# A nanobody against a Chryseobacterium signal transducing protein

The target is a signal transducing protein from Chryseobacterium, possibly one domain of a longer chain. Its site combines hydrophobic and polar side chains on several strands with neighbouring loops rich in charged residues.

Target sequence: MITYLAVLKKDINFKKLEALLKSKNIKLASHYKTIGVVKLESSIPVSESEFQEYFISVEEEKDNLTI

Starting nanobody (VHH, 126 residues): EVQLVESGGGVVQPGGSLRLSCAASGFTFHRSTMYWYRQAAGIERELIASINKHGETNYVDSVKGRFTISRDNSENTMYLQMNSLRAEDTGLYYCAKLNTNRRGMPEPDEEGLFVWGQGTLVTVSS

Co-folded model of the target and the binder:
């Protein structure tokens, strides 16, 4: 399971985004409306190009482990 | 540690220009999408521009055609060229990047989803 943070483009159709995510088996874990960010969970890598209509960026959330 | 330091703010007349800089350190700059936000008094921070690792840009409608975001990966620096400035552009300008090194940490508030600089003040006064 891979976790991503994605920054939303302005004025996107959020309902269409939800449907697209569901069709690709990507879970919308959180929607941070004030700052325009969503948290996504996927079992396969998420392609930024598949969502270019909706996302400015998609970045994988990494472990914060420093050893 | 990640550090972002903005500079270049100042006082200008309407129609004037400013160029903001964001000096970055503590992360792999050339692989990160970078953002400019601004905050006017009494309102929340507003995303105004972004530039990804491929140099592709995004702008909100209120700044399109007037502001240009750019990056110099050799200098770990992002820029915002602001032209045709208006009174409503007055505010504190922040550079930001997503705070992606937090898996296994408690969920932050929304501002904690980004790493922010200290901000640089732009005042457009007639």
């Amino acid at each position: 399971m891979i976790t991503y943070l994605a920054v939303l483009k302005k004025d996107i159709n959020f309902k269409k985004l939800e449907a697209l995510l569901k069709s690709k088996n990507i879970k919308l874990a959180s929607h941070y409306k004030t700052i325009g960010v969503v948290k996504l969970e996927s079992s396969i890598p998420v392609s930024e190009s598949e969502f270019q209509e909706y996302f400015i960026s998609v970045e994988e959330e990494k472990d914060n482990l420093t050893i | 540690e990640v550090q972002l330091v903005e500079s270049g703010g100042g006082v200008v007349q309407p129609g004037g220009s400013l160029r903001l800089s964001c000096a970055a350190s503590g992360f792999t700059f050339h692989r990160s999408t970078m953002y400019w936000y601004r905050q006017a008094a009494g309102i929340e921070r507003e995303l105004i521009a972004s530039i990804n690792k491929h140099g592709e840009t995004n702008y909100v409608d209120s700044v399109k055609g007037r502001f240009t975001i750019s990056r110099d990966n050799s200098e770990n620096t992002m820029y915002l060229q602001m032209n045709s400035l208006r009174a409503e552009d007055t505010g504190l300008y922040y550079c930001a990047k997503l705070n992606t090194n937090r898996r296994g940490m408690p969920e932050p508030d929304e501002e904690g989803l980004f790493v922010w600089g200290q901000g640089t003040l732009v005042t457009v006064s007639s």

Every structure here is a prediction, and every binding outcome is inferred from those predictions rather than measured. Residues are numbered sequentially along each chain, not by an antibody scheme. Each trial is made on, and compared with, the template: the best design so far.

## CDR1 and CDR3 across the strands and loops

Trial 1 combines Y35L in CDR1 with N99M in CDR3, and ranks lower. Binder Y35 rests against target V7 and hydrogen-bonds to target S57. Leucine keeps the V7 contact but has no hydroxyl for the bond, while position 99 only grazes target L5 with either side chain. The lost bond is a plausible cause, though the swaps are not tested separately.

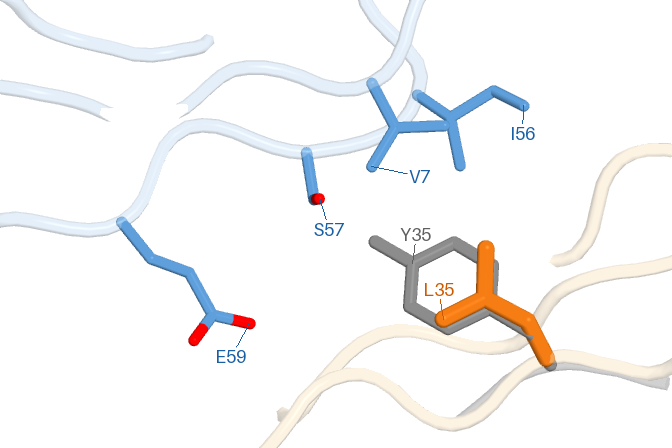
Y35L beside target V7 and S57, with the old side chain in gray, the new one in orange and target residues in blue. In every panel, a dashed line is a polar contact in that particular model; only those that persist from model to model count as bonds in the text.

Trial 2 makes the CDR3 swap L98E, and predicted binding is weaker. The leucine lies against target L5, V7 and E59, whereas the glutamate variant cannot be placed reliably on the target. A carboxylate probably fits poorly between two hydrophobic side chains and another acid.

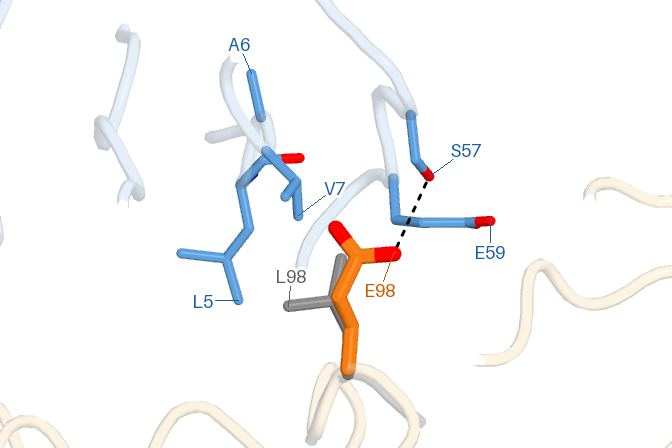
L98E with target L5, V7 and E59.

With T100Y and E107V in CDR3, trial 3, computed binding goes down. In the template, T100 touches target E59 and shares a backbone hydrogen bond with target K62, while E107 hydrogen-bonds to target Y32 and forms a salt bridge with target K39. The variant's position is uncertain. Tyrosine may crowd the site, and valine cannot make glutamate's polar bonds, so either swap could be responsible.

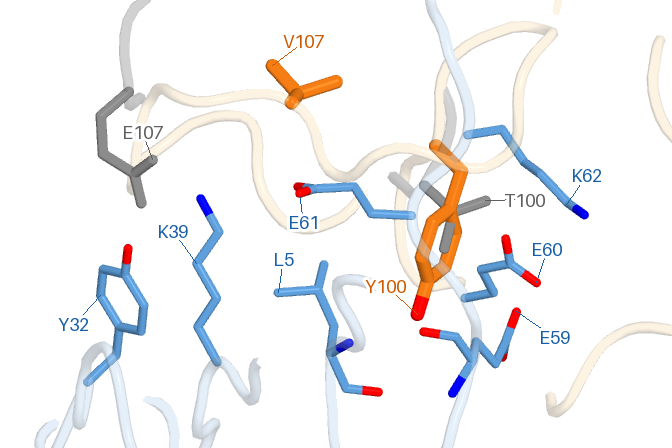
T100Y and E107V laid onto the template's pose, near target Y32, K39, E59 and K62.

Trial 4, R103P in CDR3, ranks about the same, and the template keeps arginine. Proline still touches target D63 but gives up the salt bridge to it and a backbone hydrogen bond with target K62. Those bonds appear to add little.

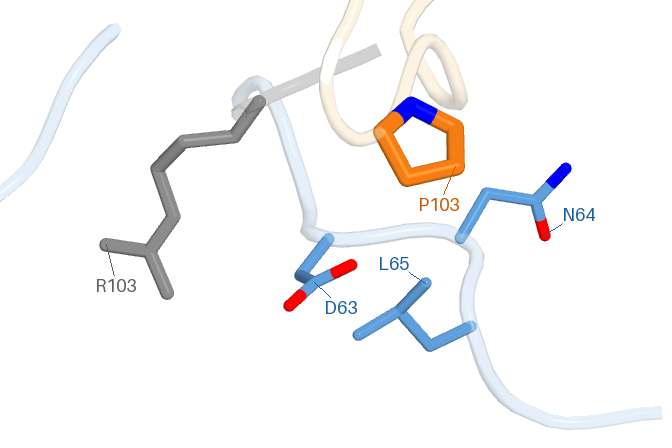
R103P near target D63, N64 and L65, with the old binder laid onto the new pose.

E110Y in CDR3, trial 5, leaves predicted affinity essentially unchanged and is not kept. The glutamate contacts target Y32, T34 and I35, hydrogen-bonding to the backbone of the latter two. Tyrosine stays against T34 and I35 without those bonds, so its broad ring may make up for them.

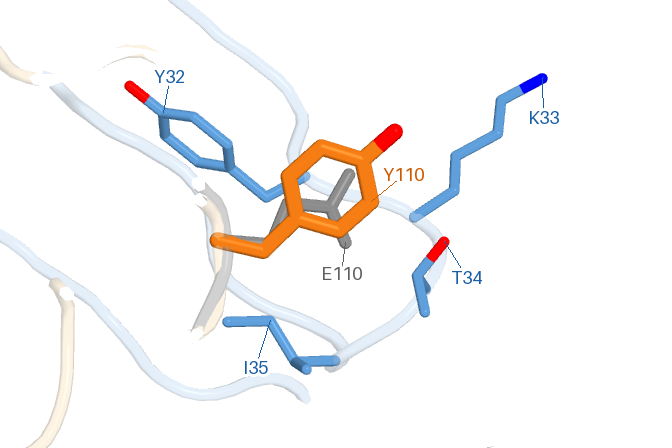
E110Y beside target Y32, T34 and I35.

Trial 6 pairs Y35R with L98Q and is predicted to bind more weakly. Both original side chains touch target V7, and the variant yields no dependable model of the complex. A charge and an amide probably suit this nonpolar spot poorly, although their shares of the loss are unknown.

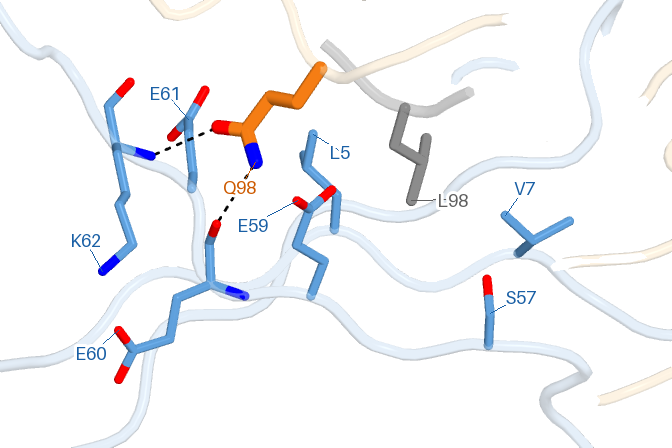
L98Q with target L5, V7 and E59.

## CDR2 and the hydrophobic patch under CDR3

Trial 7 introduces N58Y in CDR2, and predicted affinity is higher. Asparagine only brushes target K9 and I56. The larger tyrosine lies against both and hydrogen-bonds to the backbone of target K10. An aromatic ring suits isoleucine and the hydrocarbon stem of lysine, which, together with the new bond, likely explains the gain. N58Y enters the template.

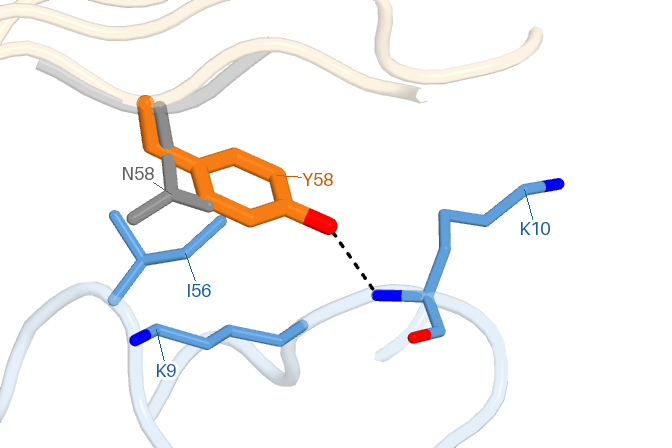
N58Y with target K9, K10 and I56.

Trial 8 introduces F114S in CDR3, and predicted affinity is far lower. Phenylalanine covers a hydrophobic patch formed by target V7, I35 and V37, while the small, polar serine makes no lasting contact. Binder L113 also loses target V37. A few contacts appear elsewhere, including binder L47 against target I56, but they do not seem to replace what the ring provides.

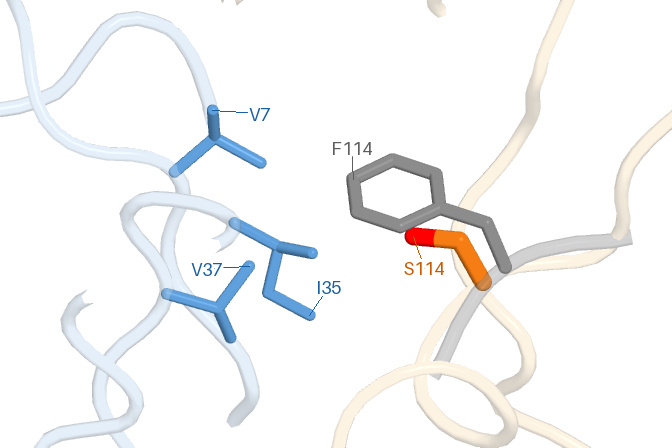
F114S with target V7, I35 and V37.

Together, S32Y in CDR1 and L113M in CDR3 rank higher in trial 9. The binder's S32 has no stable contact, and tyrosine there only skims target E59. At 113, methionine keeps leucine's contacts with target L5 and Y32 and trades target V37 for I35, which binder Y37 and W116 no longer lie against. Binder T100 also gains target L5, and binder E110 gains a hydrogen bond to target T34. The flexible methionine may fit the patch better, but neither swap is isolated. Both are carried forward.

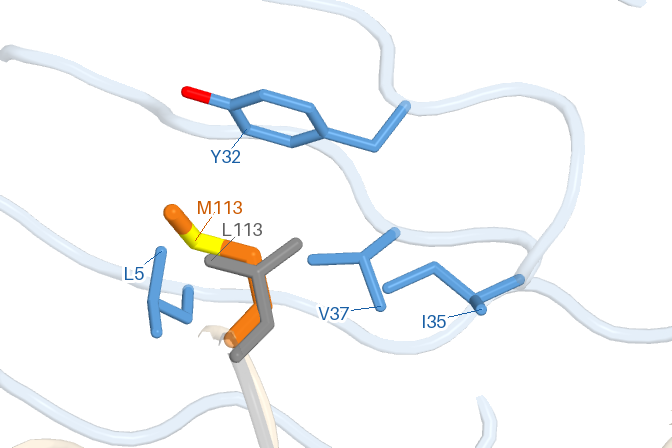
L113M among target L5, Y32, I35 and V37.

## The CDR2 edge and the strand beneath CDR3

In trial 10, Y58E, computed binding goes down. Glutamate forms a salt bridge with target K9 but loses the ring's close fit against K9 and I56, along with the bond to the target K10 backbone. An ion pair, which must compete with water, seems worth less here than the tyrosine's contacts.

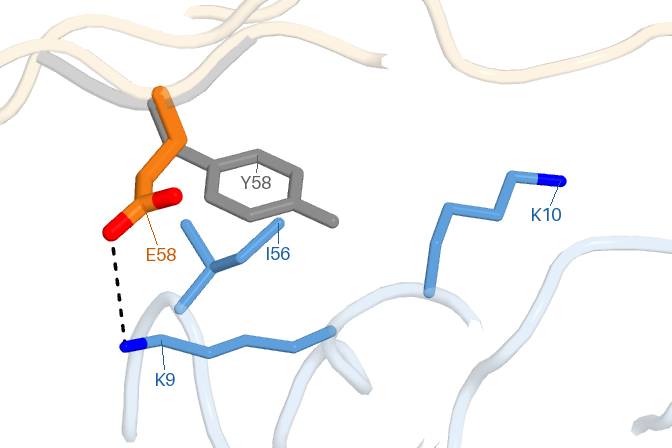
Y58E with target K9, K10 and I56.

Trial 11 makes two CDR3 swaps, L98K and R102I, and ranks far lower. No trustworthy placement emerges, so any explanation rests on the old contacts. Lysine puts a charge where leucine meets target L5 and V7, and isoleucine cannot keep arginine's salt bridge with target E61. The result fits a nonpolar preference at 98, despite the nearby target E59, though R102I may contribute.

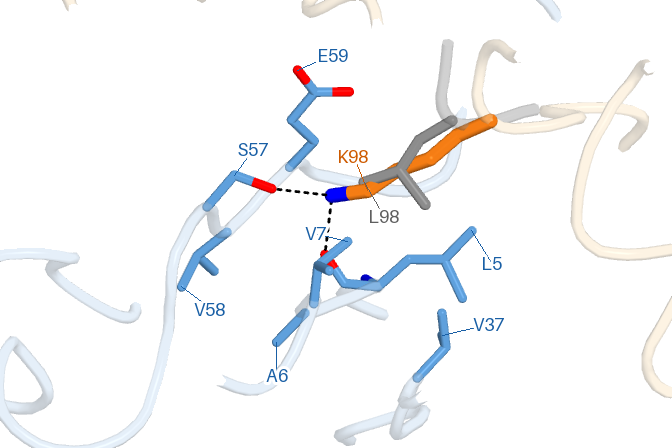
L98K near target L5, V7 and E59.

Predicted binding is weaker with S50K in CDR2, trial 12. Serine hardly reaches target I56. Lysine lies against it, hydrogen-bonds to its backbone and forms a salt bridge with target E48. However, binder T33 loses target S57, and target K10 loses both its bond to binder Y58 and its contact with binder V60. The long side chain may win its own contacts by displacing its neighbours.

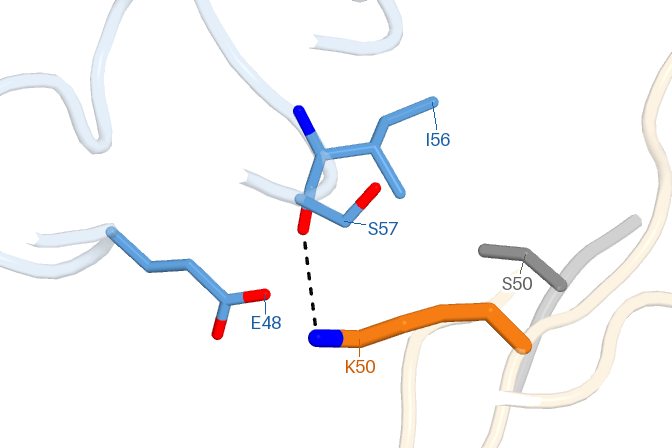
S50K with target E48, I56 and S57.

Trial 13, T100D, ranks lower. Aspartate keeps the backbone hydrogen bond with target K62 and adds a salt bridge to it. It also loses threonine's contacts with target L5 and E60 and sits close to the acidic target E59. Repulsion and a looser fit probably outweigh the new ion pair.

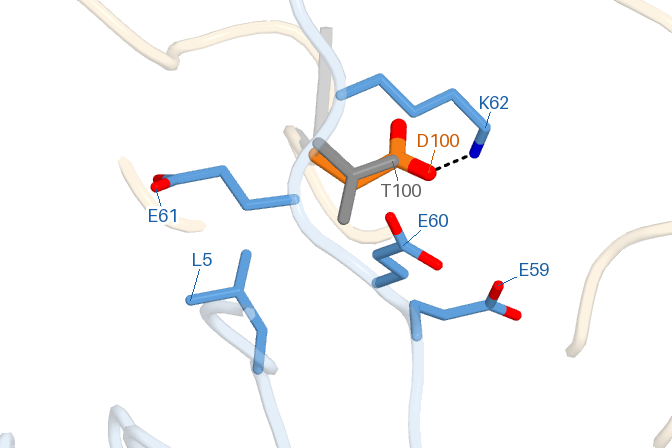
T100D among target L5, E59, E60 and K62.

## The middle of CDR3 and the surrounding contacts

The CDR3 swap M105Q, trial 14, is predicted to bind more tightly and joins the template. Neither side chain holds a contact with the target in this comparison. Binder T100 gains a hydrogen bond to target E59, so the effect may be indirect, but the contacts at 105 do not explain it.

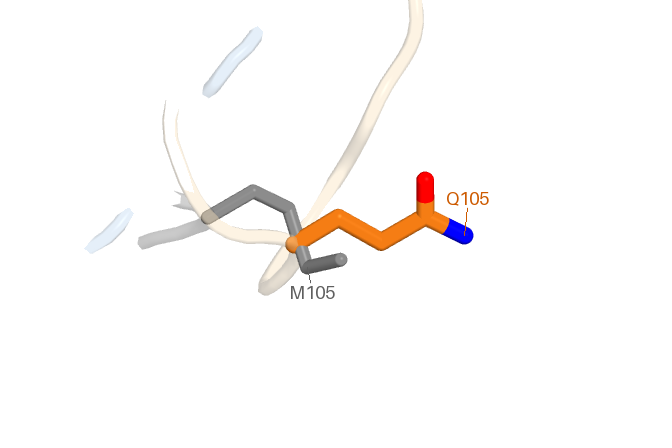
M105Q, with no target residue close enough to be drawn.

Trial 15 combines Y58R in CDR2 with G104P in CDR3, and computed binding goes down sharply. Arginine touches target I56 and bonds to its backbone, but it loses the target K10 bond and brings a positive charge close to target K9. Proline loses glycine's faint contacts with target D63, N64 and L65, and binder T100 loses its contacts with target L5 and E60 and its bond to E59. Charge repulsion and a stiffened loop could both play a part.

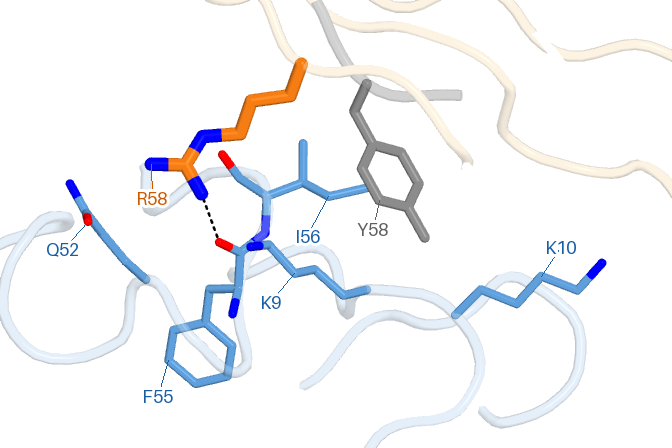
Y58R near target K9, K10 and I56.

With R102P and F114A, trial 16, predicted binding is much weaker. Proline still touches target E61 but cannot form the salt bridge, and alanine is too short to hold target V7, I35 and V37. Binder T100 loses contacts as well. The resemblance to F114S points to the missing ring, although a cost from proline cannot be excluded.

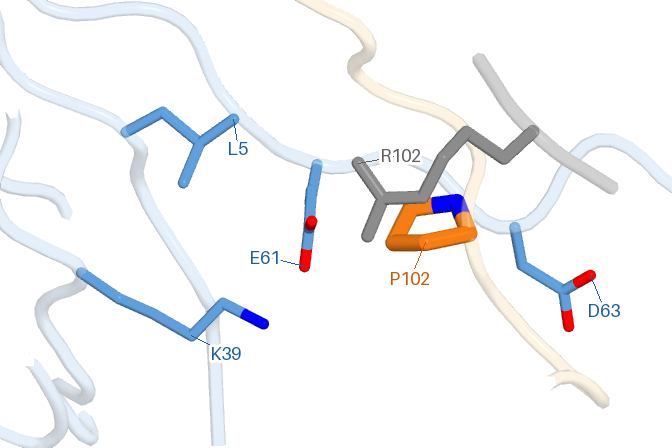
R102P near target K39, E61 and D63.

Trial 17 joins E107Q with M113W and ranks far lower. Glutamine keeps the hydrogen bond to target Y32 and removes a negative charge near target E61, but gives up the salt bridge with target K39. Tryptophan meets target L5, Y32 and I35 just as methionine does, yet binder L98 and T100 both lose L5. The bulky ring may push them away, and the missing salt bridge may add to the loss.

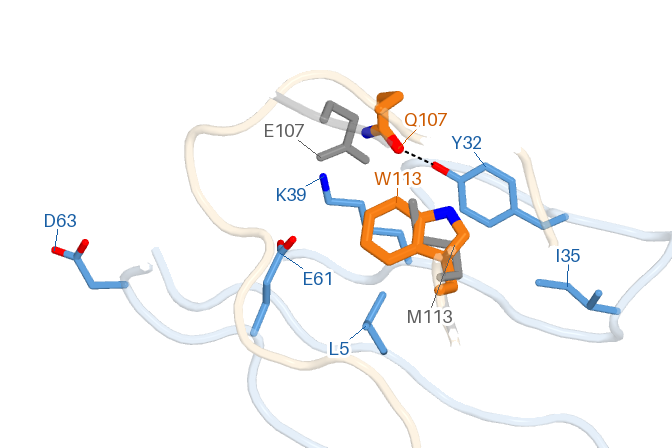
M113W and E107Q with target L5, Y32, I35 and K39.

## The whole interface

The best design overall comes from trial 14 and carries S32Y, N58Y, M105Q and L113M. It ranks far higher than the start, and its interface is predicted with confidence.

Final sequence: EVQLVESGGGVVQPGGSLRLSCAASGFTFHRYTMYWYRQAAGIERELIASINKHGETYYVDSVKGRFTISRDNSENTMYLQMNSLRAEDTGLYYCAKLNTNRRGQPEPDEEGMFVWGQGTLVTVSS

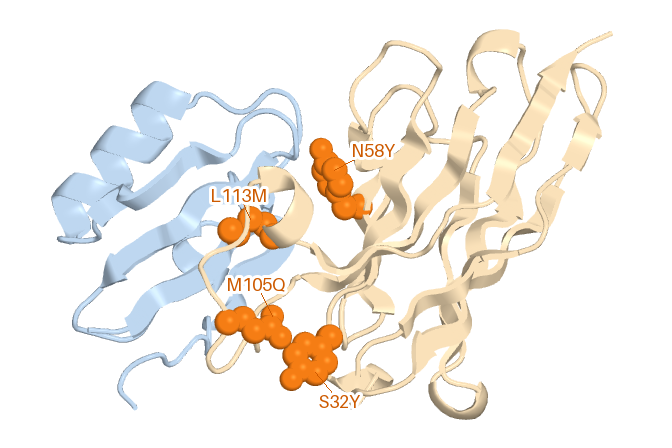
The final complex, with the target in pale blue, the binder in pale orange and the side chains that differ from the start as orange spheres.

The predictions favor a binder that covers target L5, V7, I35 and V37 with hydrophobic CDR3 side chains: phenylalanine at 114, leucine at 98 and, on evidence from paired swaps, methionine rather than tryptophan at 113. In CDR2 they favor tyrosine at 58, against target K9 and I56, and serine over lysine at 50. Around this core, the higher-ranking designs keep the polar contacts of binder Y35, T100, R102 and E107, though only T100 is tested alone. Binder positions 103 and 110 tolerate the swaps tried, and glutamine is preferred to methionine at 105.

The predictions disfavor a small side chain at 114 and a charge at 50, 58, 98 or 100. At 50, 58 and 100, even a new salt bridge comes with weaker predicted binding when existing close contacts are lost.